The target is the toxin RelE1 from Pseudomonadota.

Target sequence: MPRLIWSPAALWDVERLYRFLADKNPDAARRAAKSIREGMNILRDQPGAGRPVEDMEPEFREWFITFGDSGYVSLYRFDGETAVVLAVRHQREAGY

Starting minibinder sequence: MPAFSRSFYEVLKILFPDFSDEEIEDMFNRAARVVEERGLDPKSPEGKTFFVEAFNRFAEELRRAR

Folding the sequences together gives this model.
Amino acid sequence: MPRLIWSPAALWDVERLYRFLADKNPDAARRAAKSIREGMNILRDQPGAGRPVEDMEPEFREWFITFGDSGYVSLYRFDGETAVVLAVRHQREAGY
Amino acid sequence: MPAFSRSFYEVLKILFPDFSDEEIEDMFNRAARVVEERGLDPKSPEGKTFFVEAFNRFAEELRRAR
Repeated sequence: MPRLIWSPAALWDVERLYRFLADKNPDAARRAAKSIREGMNILRDQPGAGRPVEDMEPEFREWFITFGDSGYVSLYRFDGETAVVLAVRHQREAGY
Repeated sequence: MPAFSRSFYEVLKILFPDFSDEEIEDMFNRAARVVEERGLDPKSPEGKTFFVEAFNRFAEELRRAR
């Protein structure tokens, strides 16, 4: 089964996203982080489910995670054995 | 600990549900100590990166010991 690894940048992205919500609604922050976790865990079974990214090498993909009326976009790469989460952003943020 | 480290601690508990709260706390504290011993600012990009690299290493070690 493919391994899922969080890069330093990705973990700190999730903290940033968590903190943004936690100032207004701690429960929403927890739910968002859980949604990100659950969404990324799908890639342990389906590492090719993400979409290719224009102008990047084939191993790089984006994966969309729904949360309420919006969502998150993760950038990850898969080398055949390990999926490494490289970044996470809110769908309304500019790229990586 | 820096203020943002509390929210990071909470995020780690959520993202690594295969570890108990005690295991997360131990790995968190060990990673923080390594950053301090290296003289890195935990708020700097270098300190943040080093922390996560240490945390991931400790998590991998614990998984292998199971």

All structures and binding effects described here were computed, not measured.

The first step changed the binder's I to W at position 14, in helix 1, and K to L at position 48, in helix 3. I14 had touched target R30, A33 and K34 and made a backbone hydrogen bond to R37, while K48 had met target W12 through both packing and a backbone hydrogen bond. The calculation strongly disfavored the pair. It yielded no reliable complex, so contacts could not explain the loss.

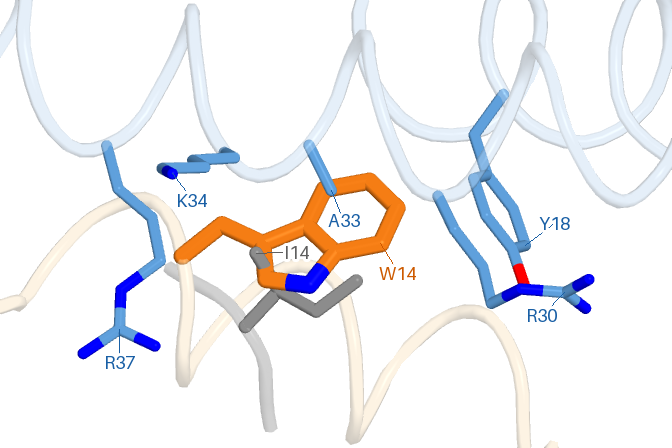
I to W at position 14, with the old side chain gray, the new one orange, and target residues including R30, A33 and K34 blue. Only one of the repeated predictions is pictured each time, with dashes for its possible hydrogen bonds; only those that persist from model to model count as bonds in the text.

Step two made two replacements in helix 1, F to W at position 4 and L to P at position 15. F4 had rested on target W12, and L15 on target W6, V14 and R37. The variant was predicted to bind far worse and could not be placed with confidence. Proline may have distorted the helix, though its effect was not isolated.

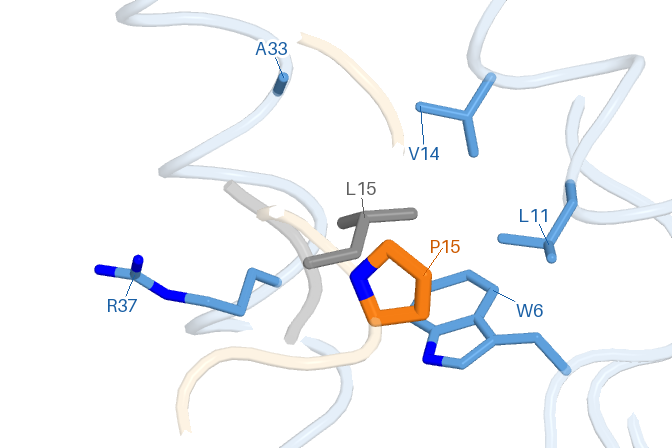
L to P at position 15, overlaid on the earlier pose near target W6, V14 and R37.

Step three changed only L to G at position 15, removing the side chain that met target W6, V14 and R37. The predicted loss was large. Glycine made a backbone hydrogen bond to target W6, while neighboring binder I14 lost its contacts with target R30 and K34 and its hydrogen bond to R37. Leucine probably both filled a hydrophobic patch and held its neighbor in place.

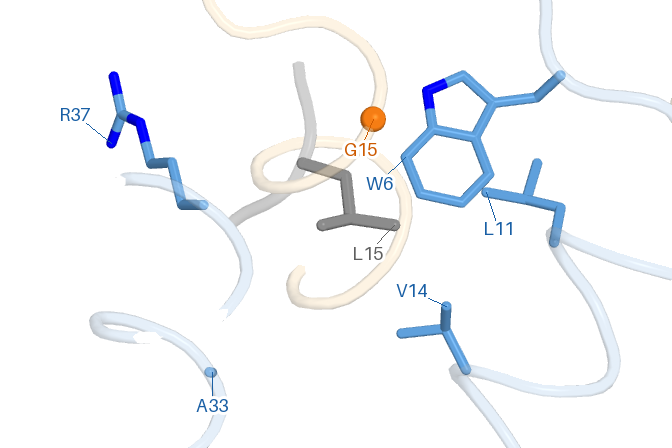
L to G at position 15, beside target W6, V14 and R37.

Step four combined P to L at position 17, a loop residue touching target R37, with K to I at position 48, against target W12. This was strongly disfavored by the calculation. Both new residues kept those partners, but the backbone hydrogen bond to W12 disappeared, and binder R63 came near target R44. The missing bond, charge repulsion or a looser loop could each have contributed.

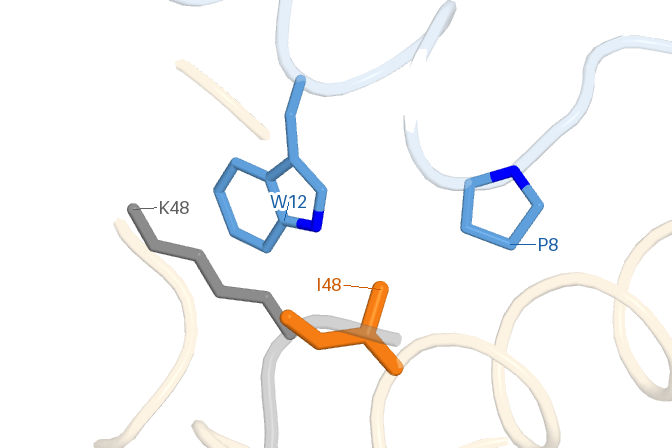
K to I at position 48, with target P8 and W12.

In step five, I to V at position 14 accompanied F to L at position 16, in the loop. The old residues had touched target R30, A33, K34 and R37, and target L11, respectively. The design was predicted to bind worse. Valine no longer reached R30, leucine had no lasting contact, and binder S7 lost its hydrogen bond to target E15. The smaller side chains probably covered this surface less well.

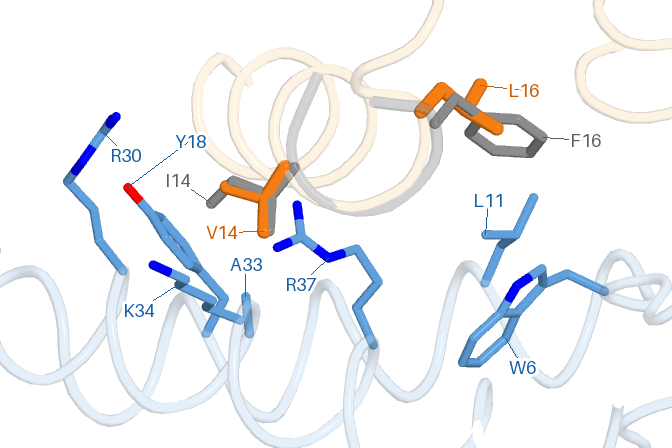
I to V at position 14 and F to L at position 16, near target L11, R30, A33 and K34.

Step six tried L to S at position 15, where leucine lay against target W6, V14 and R37. A large predicted loss followed. Serine touched W6 and made a backbone hydrogen bond to it, but missed the other two, and binder I14 lost the same interactions as with glycine. A small polar residue apparently could not replace leucine's nonpolar bulk.

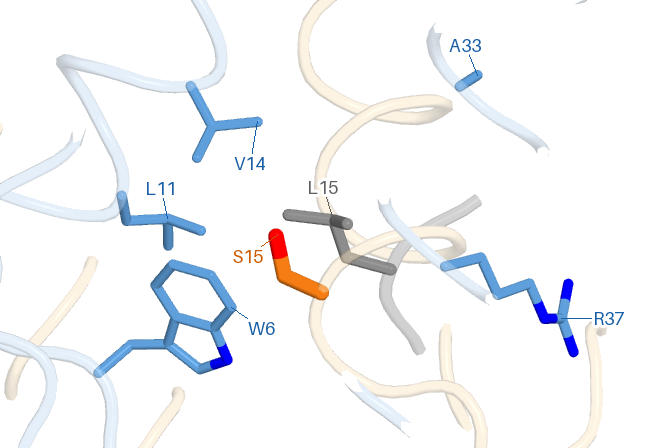
L to S at position 15, facing target W6, V14 and R37.

Step seven paired V to M at position 11, in helix 1, with K to E at position 48. Valine had contacted target V14, E15 and Y18, and lysine target W12. Predicted binding was far worse. All these partners remained, but the backbone hydrogen bond to W12 was lost again. That loss, the reversed charge or crowding by methionine might have been responsible.

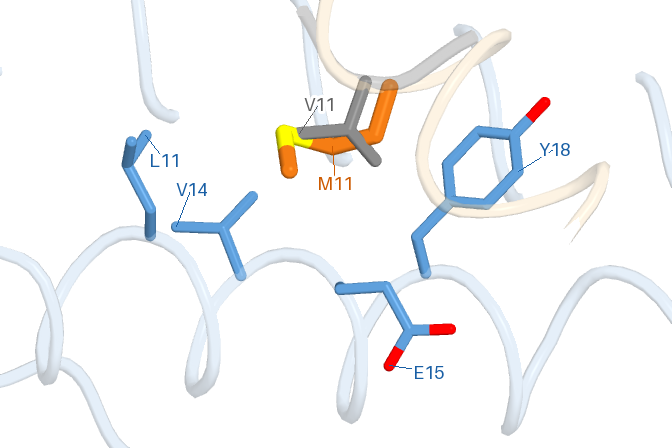
V to M at position 11, among target V14, E15 and Y18.

Step eight introduced F to N at position 16 and V to R at position 52, in helix 3. Both old residues had touched target L11, and valine also P8 and W12. The calculation heavily disfavored the combination. Asparagine made no stable contact, arginine retained only P8, and contacts elsewhere fell away. Polar side chains seemed poorly suited to this nonpolar patch.

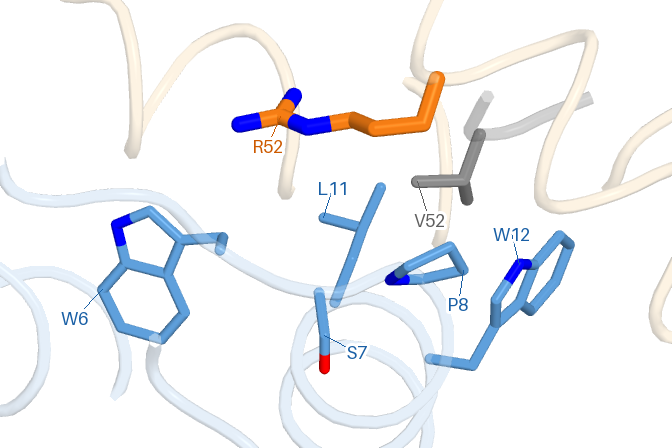
V to R at position 52, near target P8, L11 and W12.

Step nine changed T to V at position 49, which lay in helix 3 against target P8. Predicted binding was about the same, and the starting design remained the incumbent. Valine, similar to threonine in shape, still touched P8, suggesting that the hydroxyl mattered little.

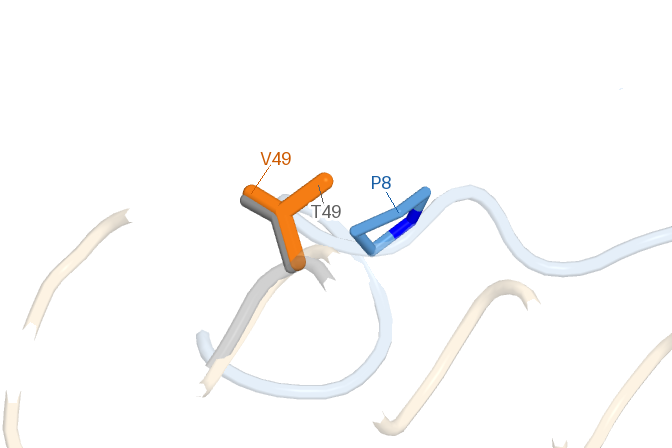
T to V at position 49, beside target P8.

Step ten changed F to S at position 4, removing a ring that rested on target W12. The calculation favored it, and this design became the incumbent. Serine only grazed target E15, so the contacts did not explain the gain. One possibility is that a small polar residue suited the start of helix 1 better.

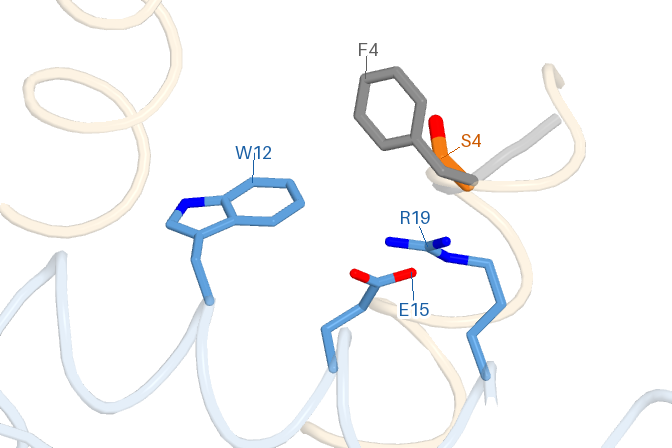
F to S at position 4, with target W12, E15 and R19.

With S4 carried forward, step eleven made E to R at position 10, in helix 1, and L to N at position 15. Glutamate had touched target Y18, and leucine target W6, V14 and R37. The result was a predicted loss. Arginine kept Y18, while asparagine met target W6 and L11 but neither V14 nor R37. Poorer hydrophobic packing would fit the glycine and serine results, although the charge reversal may also have mattered.

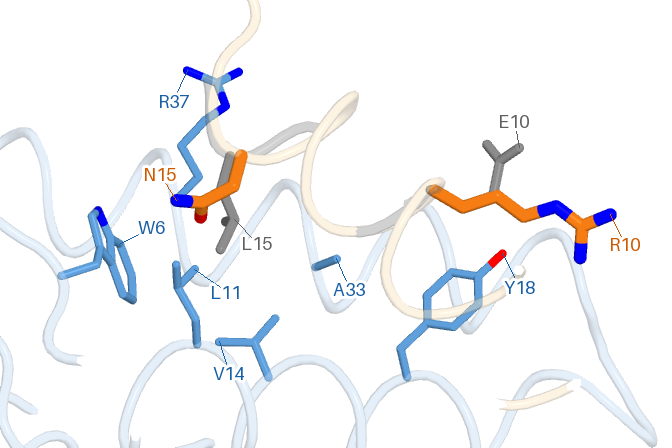
E to R at position 10 and L to N at position 15, near target W6, L11, V14 and Y18.

Step twelve changed A to G at position 3, a helix 1 residue without a lasting target contact. The calculation was essentially indifferent, and alanine stayed. Glycine found no partner either, which probably explained the tolerance.

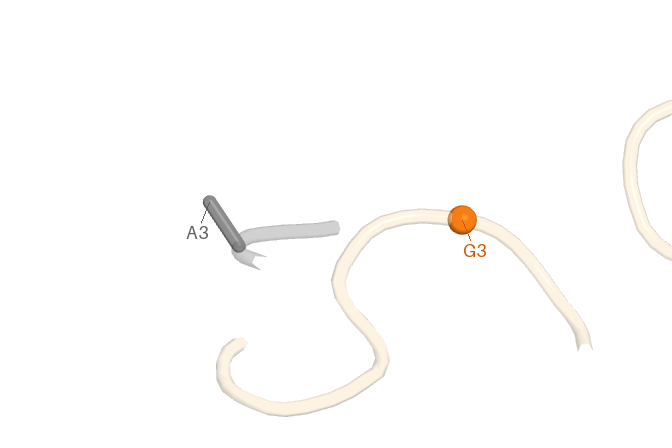
A to G at position 3, with the old binder overlaid on the new pose and no target residue close enough to draw.

Step thirteen made E to A at position 53, where helix 3 just brushed target P8. The variant was predicted to bind worse. Alanine had no steady partner, but losing so faint a contact hardly explained the outcome.

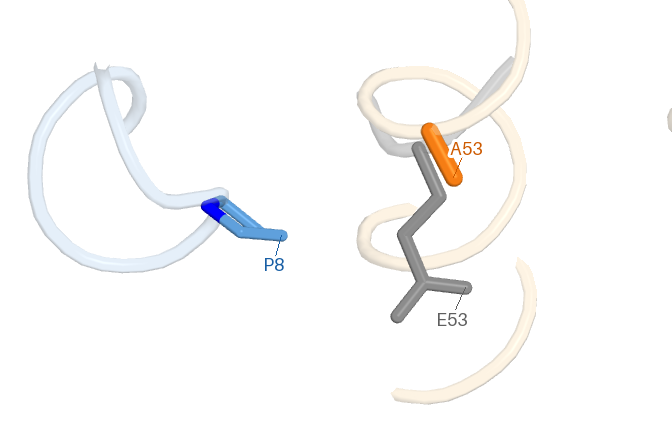
E to A at position 53, near target P8.

Step fourteen joined K to V at position 48 with T to L at position 49, residues that had met target W12 and P8, respectively. The predicted loss was large. Both partners remained, but the backbone hydrogen bond to W12 vanished, binder V52 lost W12, and binder F16 lost target L11. Valine's weaker helix preference or leucine's bulk may have shifted helix 3.

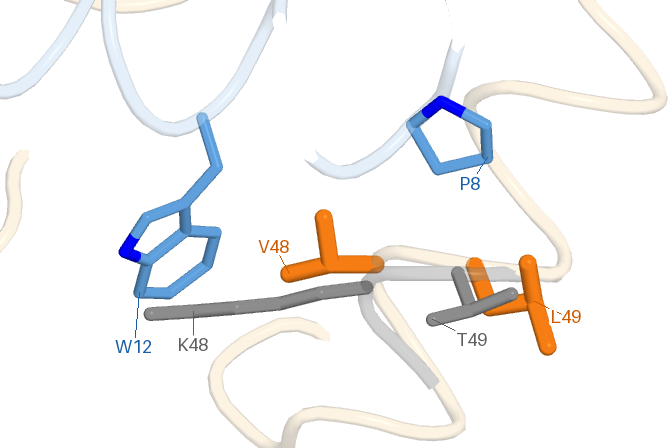
K to V at position 48 and T to L at position 49, with target P8 and W12.

Step fifteen changed E to A at position 60, in helix 3, where glutamate formed a salt bridge with target R3. Predicted binding hardly moved, and the incumbent was retained. Alanine made no persistent contact, so the bridge apparently added little, as is common when water competes for charged groups.

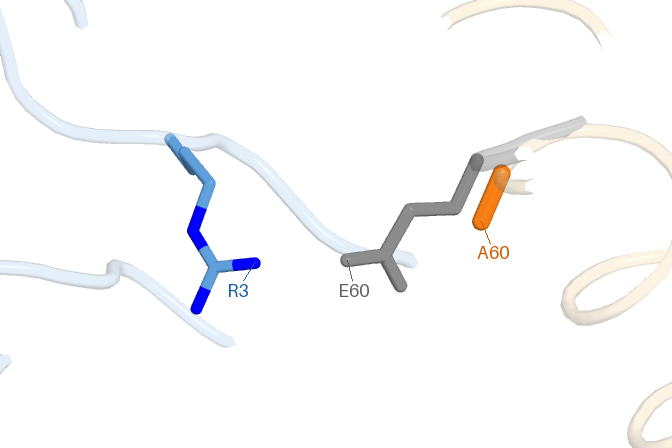
E to A at position 60, beside target R3.

Step sixteen combined I to V at position 14 with V to M at position 52. Isoleucine had contacted target R30, A33, K34 and R37, and valine target P8, L11 and W12. The design was predicted to bind far worse. Position 14 again lost R30, and methionine lost W12. Both sites stayed hydrophobic, which suggested that shape mattered too.

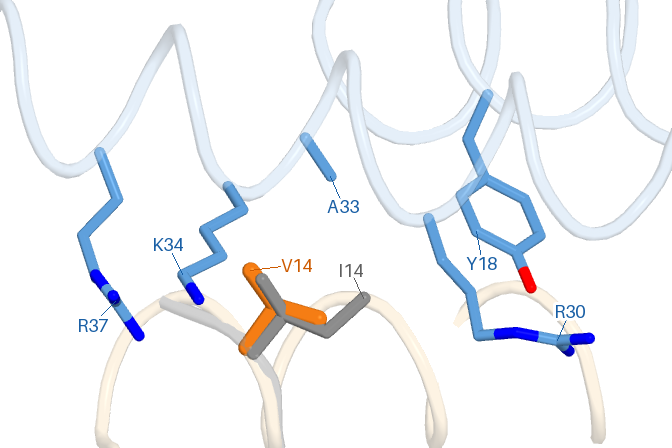
I to V at position 14, facing target R30, A33 and K34.

Step seventeen made S to A at position 7 and F to L at position 8, both in helix 1. Serine had touched target E15 and Y18, with a hydrogen bond to E15, and phenylalanine had touched target L11, W12 and E15. The pair gave a predicted gain and became the incumbent. Alanine lost the hydrogen bond but kept both neighbors and added target R19, while leucine retained W12 and E15. Both residues favor helices and may have let helix 1 sit better, but neither could be credited alone.

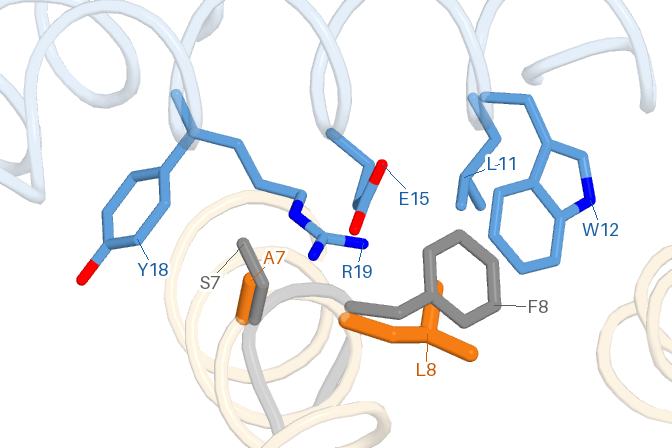
S to A at position 7 and F to L at position 8, near target W12, E15, Y18 and R19.

The best design overall carried S4, A7 and L8, and was predicted to bind far better than the start, with a confidently modelled interface.

Final sequence: MPASSRALYEVLKILFPDFSDEEIEDMFNRAARVVEERGLDPKSPEGKTFFVEAFNRFAEELRRAR

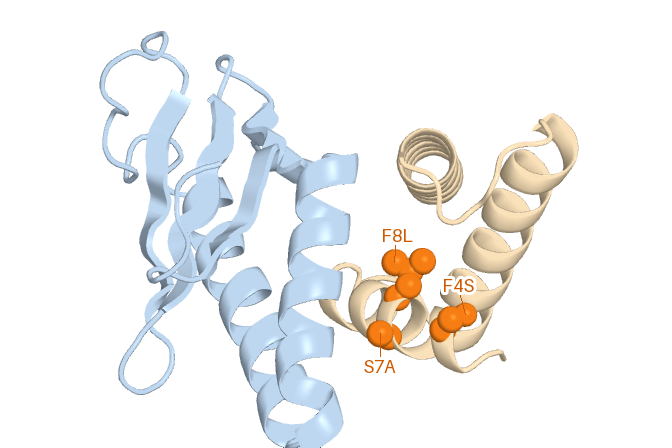
The final complex, with the target pale blue, the binder pale orange and side chains that differ from the start as orange spheres.

The predictions favored a binder that covered this target with closely fitted nonpolar side chains. On helix 1, that meant leucine at position 15 against target W6, V14 and R37, isoleucine at position 14 reaching target R30, and valine at position 11 against target V14, E15 and Y18. Binder F16 and V52 covered the patch around target L11, and binder K48 kept a backbone hydrogen bond to target W12 that isoleucine, glutamate and valine variants lacked. Among these positions, the evidence was firmest for 15, since the others were changed only in pairs.

Early in helix 1, the calculation preferred serine at position 4, and alanine with leucine at positions 7 and 8. It tolerated valine at position 49 and the loss of the salt bridge at position 60, but preferred glutamate to alanine at position 53. The changes to avoid, by these predictions, were small or polar residues at position 15 and, less certainly, replacements of K48 or changes to the shape or polarity of positions 11, 14, 16 and 52.